Variants of a minibinder against an ArsR family regulator

The target was a DNA-binding transcriptional regulator of the ArsR family from Sphingomonadaceae.

Target sequence: MKNEMIAVVDRASAFLKALSGRSRFLLLCHLLDGEKSVGELARLTEARDTAVSQQLALLRREGMVAARRDGQMIFYTLASEEARQMLEAMYDLFYKQDAAEVQQVQEAIPA

Starting binder: SKEARERAIYRALKRYLGYDWALDLASNDPGMPPLSPANRRKAERGRREALEAAERNIRLFYRENQ

A model of the two together, with the target as the first chain:
Amino acid sequence: MKNEMIAVVDRASAFLKALSGRSRFLLLCHLLDGEKSVGELARLTEARDTAVSQQLALLRREGMVAARRDGQMIFYTLASEEARQMLEAMYDLFYKQDAAEVQQVQEAIPA
Amino acid sequence: SKEARERAIYRALKRYLGYDWALDLASNDPGMPPLSPANRRKAERGRREALEAAERNIRLFYRENQ
Repeated sequence: MKNEMIAVVDRASAFLKALSGRSRFLLLCHLLDGEKSVGELARLTEARDTAVSQQLALLRREGMVAARRDGQMIFYTLASEEARQMLEAMYDLFYKQDAAEVQQVQEAIPA
Repeated sequence: SKEARERAIYRALKRYLGYDWALDLASNDPGMPPLSPANRRKAERGRREALEAAERNIRLFYRENQ
């Protein structure tokens, strides 16, 4: 097995580890609509600031989030479009019905 | 190129692992809502298709870099 392939697998595995757990999933979902500070994320997830900060540091190391400093405030965003797309897909699986399944219907009468 | 192929492999593996993680959460975390049968099938298909894409790109990587 070539060393380059091992590195690709290792990066993908680290990505999964960064997403593990319900609390990390929900924290990341709150970043879908824009950047947020540690304090905002702590309030939205009903967690302590230090716990959220520790989770964000891990997610940043794995490339899931990026940090932007503004004075003494730190704001976080999703680091990649791939992360955003995956989180949106997972969010839809848990929190949205398949609209095609619901709407099709009832009324299959074409014009 | 080798770099484009590596990115495709990495992207496919991430999709695989994301769907696998969603299925694990749905089965093993009581705080998550259950998946409807339709959404469970969608996740299982996504996992399968992502794995197939990863395998295809790995084979092409080795062919292109002999």

All structures and binding outcomes described here were computed, not measured.

Trial 1, Y19W+P33Y, ranked lower than the starting design. Binder Tyr19, in helix 1, had rested against target Leu93, and loop residue Pro33 against target Phe94 and Tyr95. Larger rings may have fitted this hydrophobic patch poorly, but the variant could not be placed reliably.

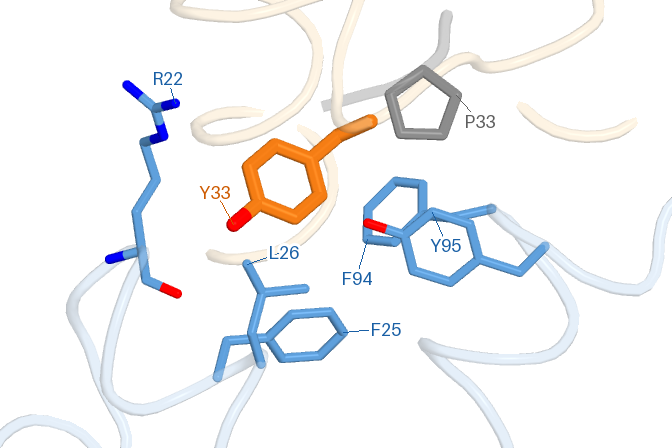
P33Y near target Phe94 and Tyr95, with the old side chain gray, the new one orange and target residues blue. Here and below, any dashes link polar atoms that lie close in one sampled model; the description keeps to bonds found in a majority of the models.

Trial 2, K2R+L35I+N39D, scored below the start. Originally, binder Lys2 formed a salt bridge with target Glu4, Leu35 touched target Leu93 and Phe94, and Asn39 hydrogen-bonded to the Leu93 backbone. Aspartate lacks asparagine's side-chain donor, a possible cost, though the new interface was uncertain.

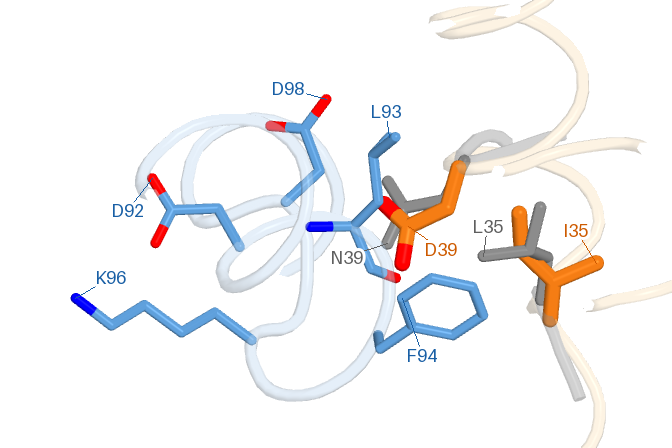
N39D and L35I overlaid on the earlier pose, near target Asp92, Leu93 and Phe94.

Trial 3, Y19I+A22R+Y62L, gave a poorer predicted binder with no dependable binding geometry. It removed binder tyrosines that had contacted target Leu93 and Lys2. It also put a long, charged side chain where binder Ala22 had met target Met90 and Phe94, plausibly a mismatch.

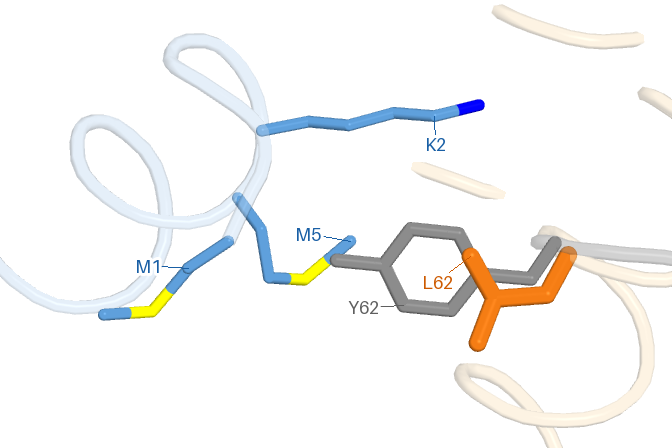
Y62L overlaid on the earlier pose, near target Met1, Lys2 and Met5.

Trial 4, L17I+L35V+F61P, ranked lower. Binder Leu17 had lain against target Ala12 and Leu16, Leu35 against Leu93 and Phe94, and Phe61 against Glu4 and Met5. Proline may have disturbed helix 2, but the model was too uncertain to tell.

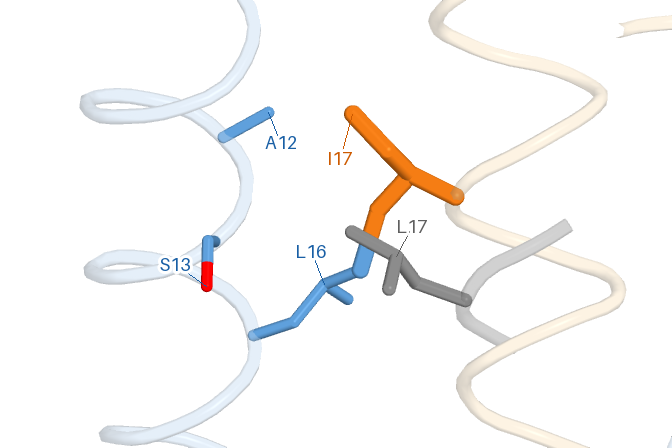
L17I beside target Ala12, Ser13 and Leu16.

In trial 5, I9L+M32I+L35I was expected to be a weaker binder. Binder Ile9 had contacted target Met5 and Val8, while Met32 and Leu35 shared target Phe94. All three stayed hydrophobic, suggesting that shape mattered, although their new contacts could not be assigned.

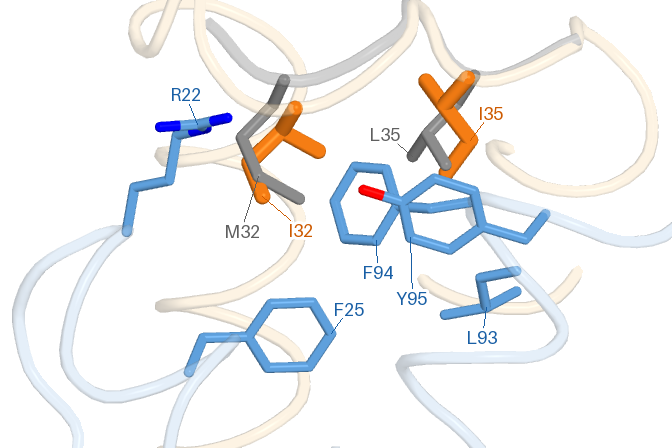
M32I and L35I overlaid on the earlier pose, near target Arg22, Phe25, Leu93 and Phe94.

Trial 6, A38N+F61K, scored below the start and yielded no trustworthy complex. Binder Ala38 had lacked a consistent target contact, so losing the Phe61 ring beside target Met5 seemed the likelier cause.

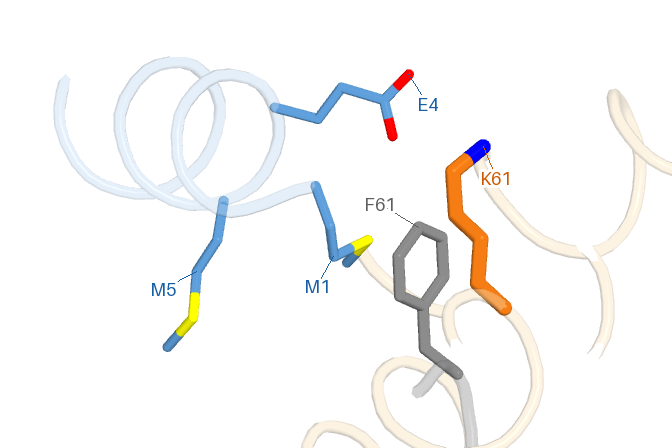
F61K beside target Met1, Glu4 and Met5.

Trial 7, E6L+R15W, ranked far higher and became the parent sequence. In helix 1, binder Glu6 had sat near the like charge of target Glu4, whereas Leu6 nestled against Glu4 and Val8. Binder Arg15 had had no steady partner, whereas Trp15 covered target Gln85, Met86, Ala89 and Met90. Relief of repulsion and burial of hydrophobic surface were both plausible benefits, but neither mutation was tested alone.

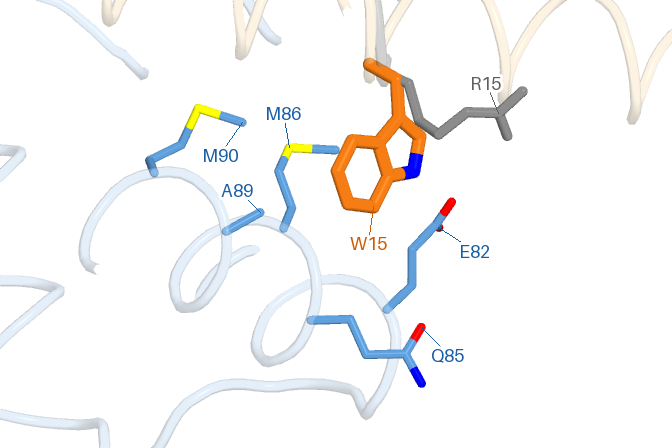
R15W beside target Gln85, Met86, Ala89 and Met90.

Trial 8, Y19L, produced a better predicted binder and was carried forward. Binder Tyr19 had contacted target Met90 and Leu93; Leu19 met Val102 as the binder shifted. Binder Lys14 gained target Ala12 and Leu16, while Trp21 lost target Leu19 and Ala22 lost Phe94. The benefit may have come from this resettling as much as from the leucine's own contact.

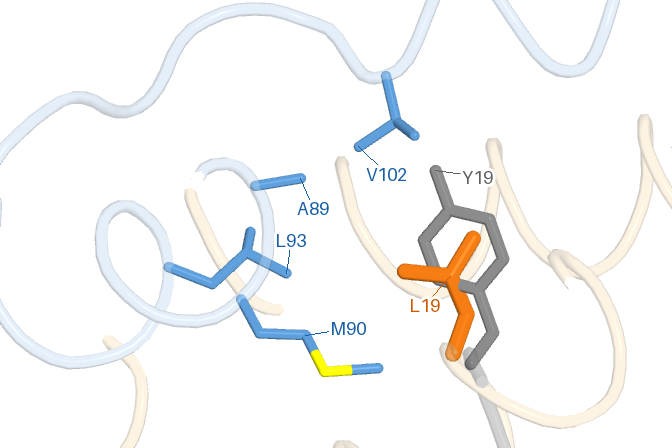
Y19L beside target Met90, Leu93 and Val102.

Trial 9, A4Y+W15F+A43D, scored far below the parent sequence, and its placement was unclear. Binder Ala4 had made no regular contact, but Trp15 had spanned target residues including Met86, Ala89 and Val102, and Ala43 had faced target Leu93. Either the smaller ring or a charge beside that leucine could have hurt.

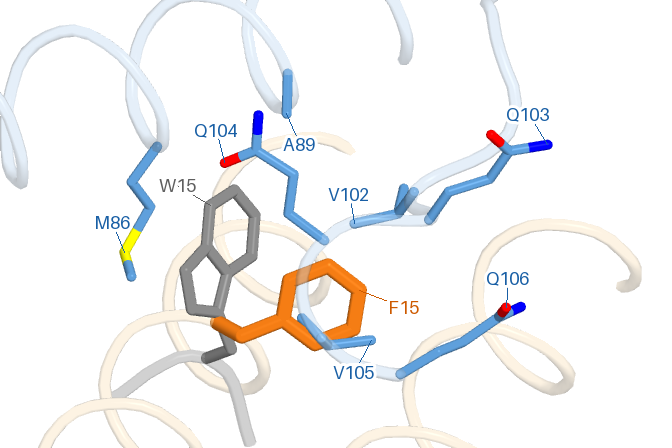
W15F overlaid on the earlier pose, near target Met86, Ala89, Val102 and Val105.

Trial 10, K14L+W21L, ranked lower. Binder Leu14 still touched target Phe15 but could not keep lysine's salt bridge to Glu82. At binder position 21, leucine traded tryptophan's contacts with target Ser20, Gly21 and Phe25 for Leu16 and Leu19. The new packing apparently did not make up for the losses.

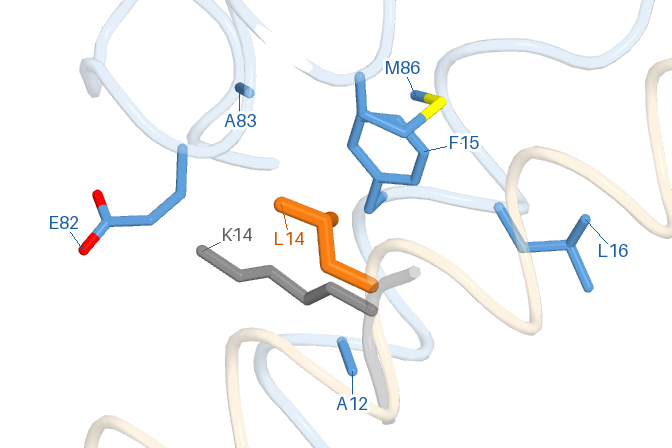
K14L beside target Phe15 and Glu82.

Trial 11, E49W, ranked about level with the parent sequence and was not kept. In helix 2, binder Glu49 had hydrogen-bonded to target Gln106, while Trp49 lay along Gln103, Gln106 and Glu107. Covering these polar residues perhaps only offset the lost bond.

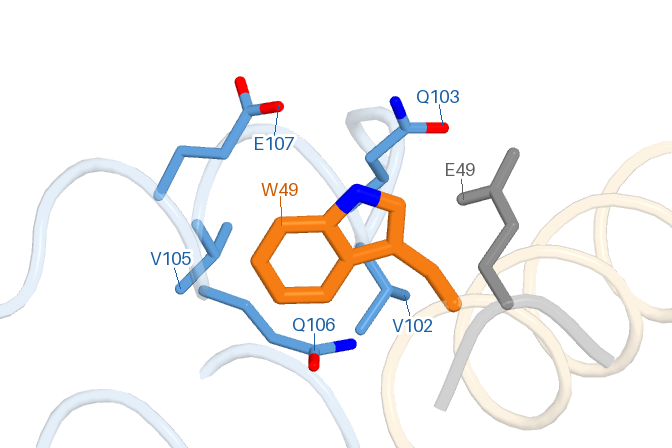
E49W beside target Gln103, Gln106 and Glu107.

In trial 12, W21Y+A22K was expected to be a much weaker binder. Binder Trp21 had reached target Phe25 and, together with Ala22, Met90. No reliable arrangement emerged, but lysine at position 22, like arginine earlier, may have been too large and charged for the site.

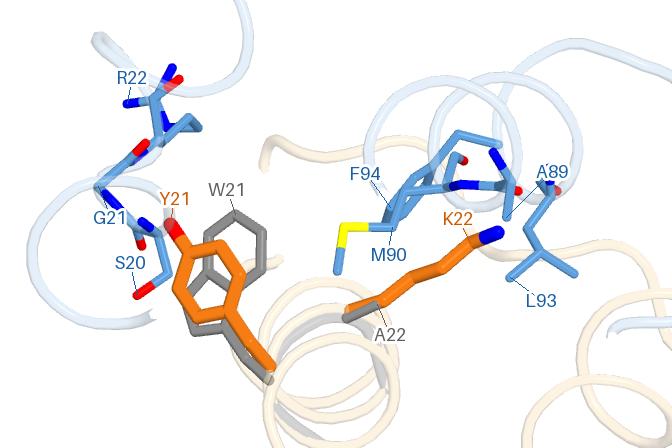
W21Y and A22K overlaid on the earlier pose, near target Ser20, Met90 and Phe94.

Trial 13, I9G+R56P, ranked far lower. Glycine removed binder Ile9's packing against target Met5 and Val8, and binder Leu6 also lost Val8. Position 56 had no steady target contact before or after, so any harm there probably came from proline disrupting helix 2.

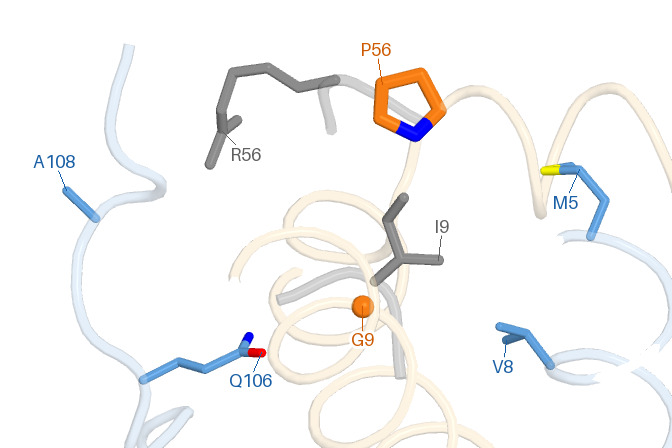
I9G and R56P with target Met5, Val8, Gln106 and Ala108.

Trial 14, L19Y+L35M+Q66P, scored above the parent sequence and replaced it. Binder Tyr19 returned to target Met90 and Leu93, giving up leucine's contact with Val102, and Met35 kept the loop against Leu93 and Phe94. Binder Gln66 had only grazed target Lys2, whereas Pro66 made a backbone hydrogen bond to it. Elsewhere, binder Asn39 gained a bond to the target's Asp92 backbone. Since Y19L alone had helped, the gain could not simply be credited to the restored tyrosine.

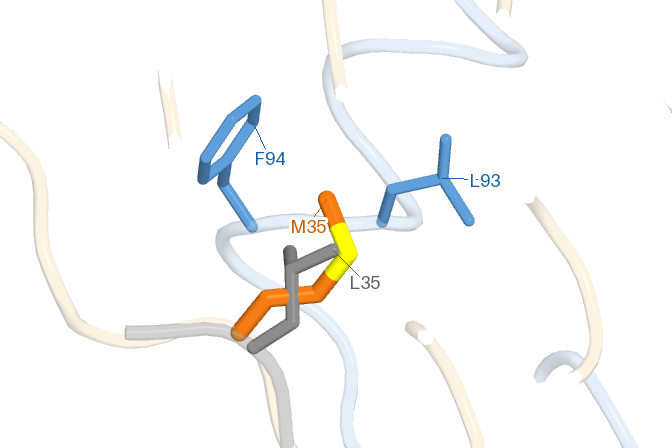
L35M beside target Leu93 and Phe94.

Trial 15, A38L+F61R, gave a much poorer predicted binder. Binder Leu38 leaned on target Asp98 and Glu101, which alanine had hardly reached, but Arg61 lost phenylalanine's contacts with target Lys2 and Met5. Hydrophobic contact with acidic residues was probably a poor exchange for that aromatic packing.

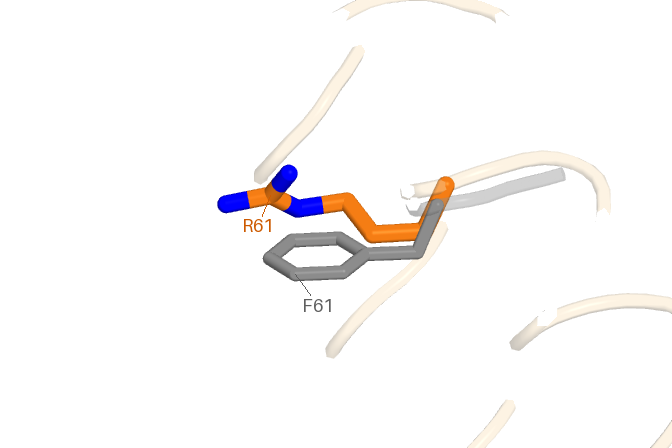
F61R with the old binder overlaid on the new pose and no target residue near enough to draw.

Trial 16, I58M+F61V, scored far below the parent sequence. Both helix 2 positions still touched target Met5, and position 61 exchanged target Lys2 for Met1. These contacts did not explain so large a drop, though valine's small size and low helix propensity may have contributed.

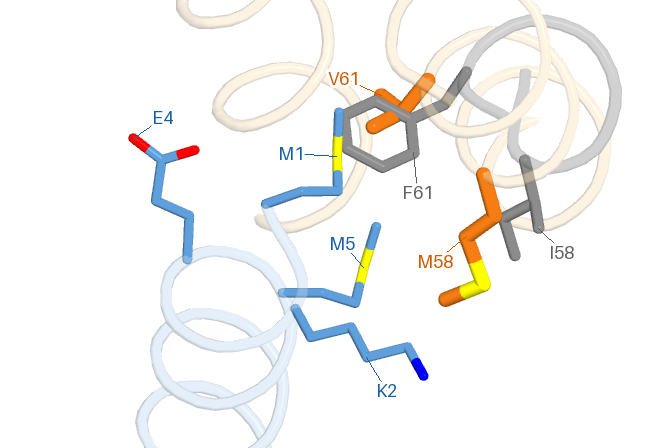
I58M and F61V beside target Met1, Lys2 and Met5.

Trial 17, L13F+A43M, ranked far lower and left the interface unresolved. Binder Leu13 had sat against target Val9, and Ala43 against Leu93. Both mutations added bulk, so crowding at either site was possible.

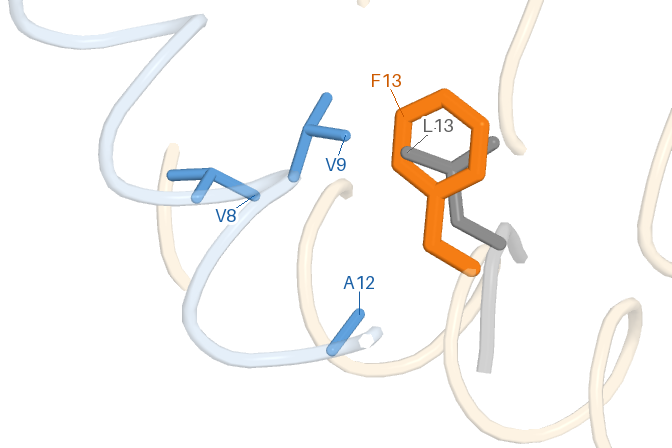
L13F beside target Val8, Val9 and Ala12.

The best design overall came from trial 14. It differed from the start by E6L+R15W+L35M+Q66P, ranked far higher, and had a confidently predicted interface.

Final binder: SKEARLRAIYRALKWYLGYDWALDLASNDPGMPPMSPANRRKAERGRREALEAAERNIRLFYRENP

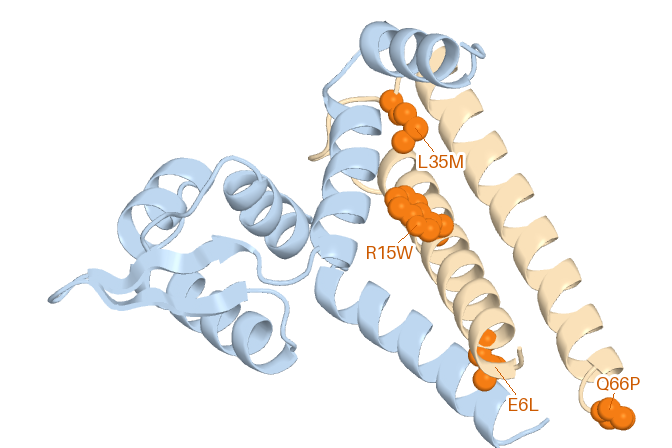
The final complex, with the target pale blue, the binder pale orange and side chains that differ from the start as orange spheres.

The predictions favored a largely hydrophobic face on binder helix 1: aliphatic Leu6 and Ile9 at target Val8, a broad Trp15 ring over Met86 and Met90, and Trp21 at Phe25, with positively charged Lys14 pairing with target Glu82. Position 19 accommodated leucine or tyrosine. Further along, hydrophobic Met32, Pro33 and Met35 gathered around target Phe94, the Asn39 amide bonded to nearby target backbone, and Ile58 and aromatic Phe61 covered target Met5.

The predictions disfavored an acidic residue near target Glu4, bulk or charge in place of binder Ala22 and Ala43, proline or glycine within the helices, and every tested replacement of Phe61. Those changes were all assessed alongside other mutations, so their individual costs remained inferences.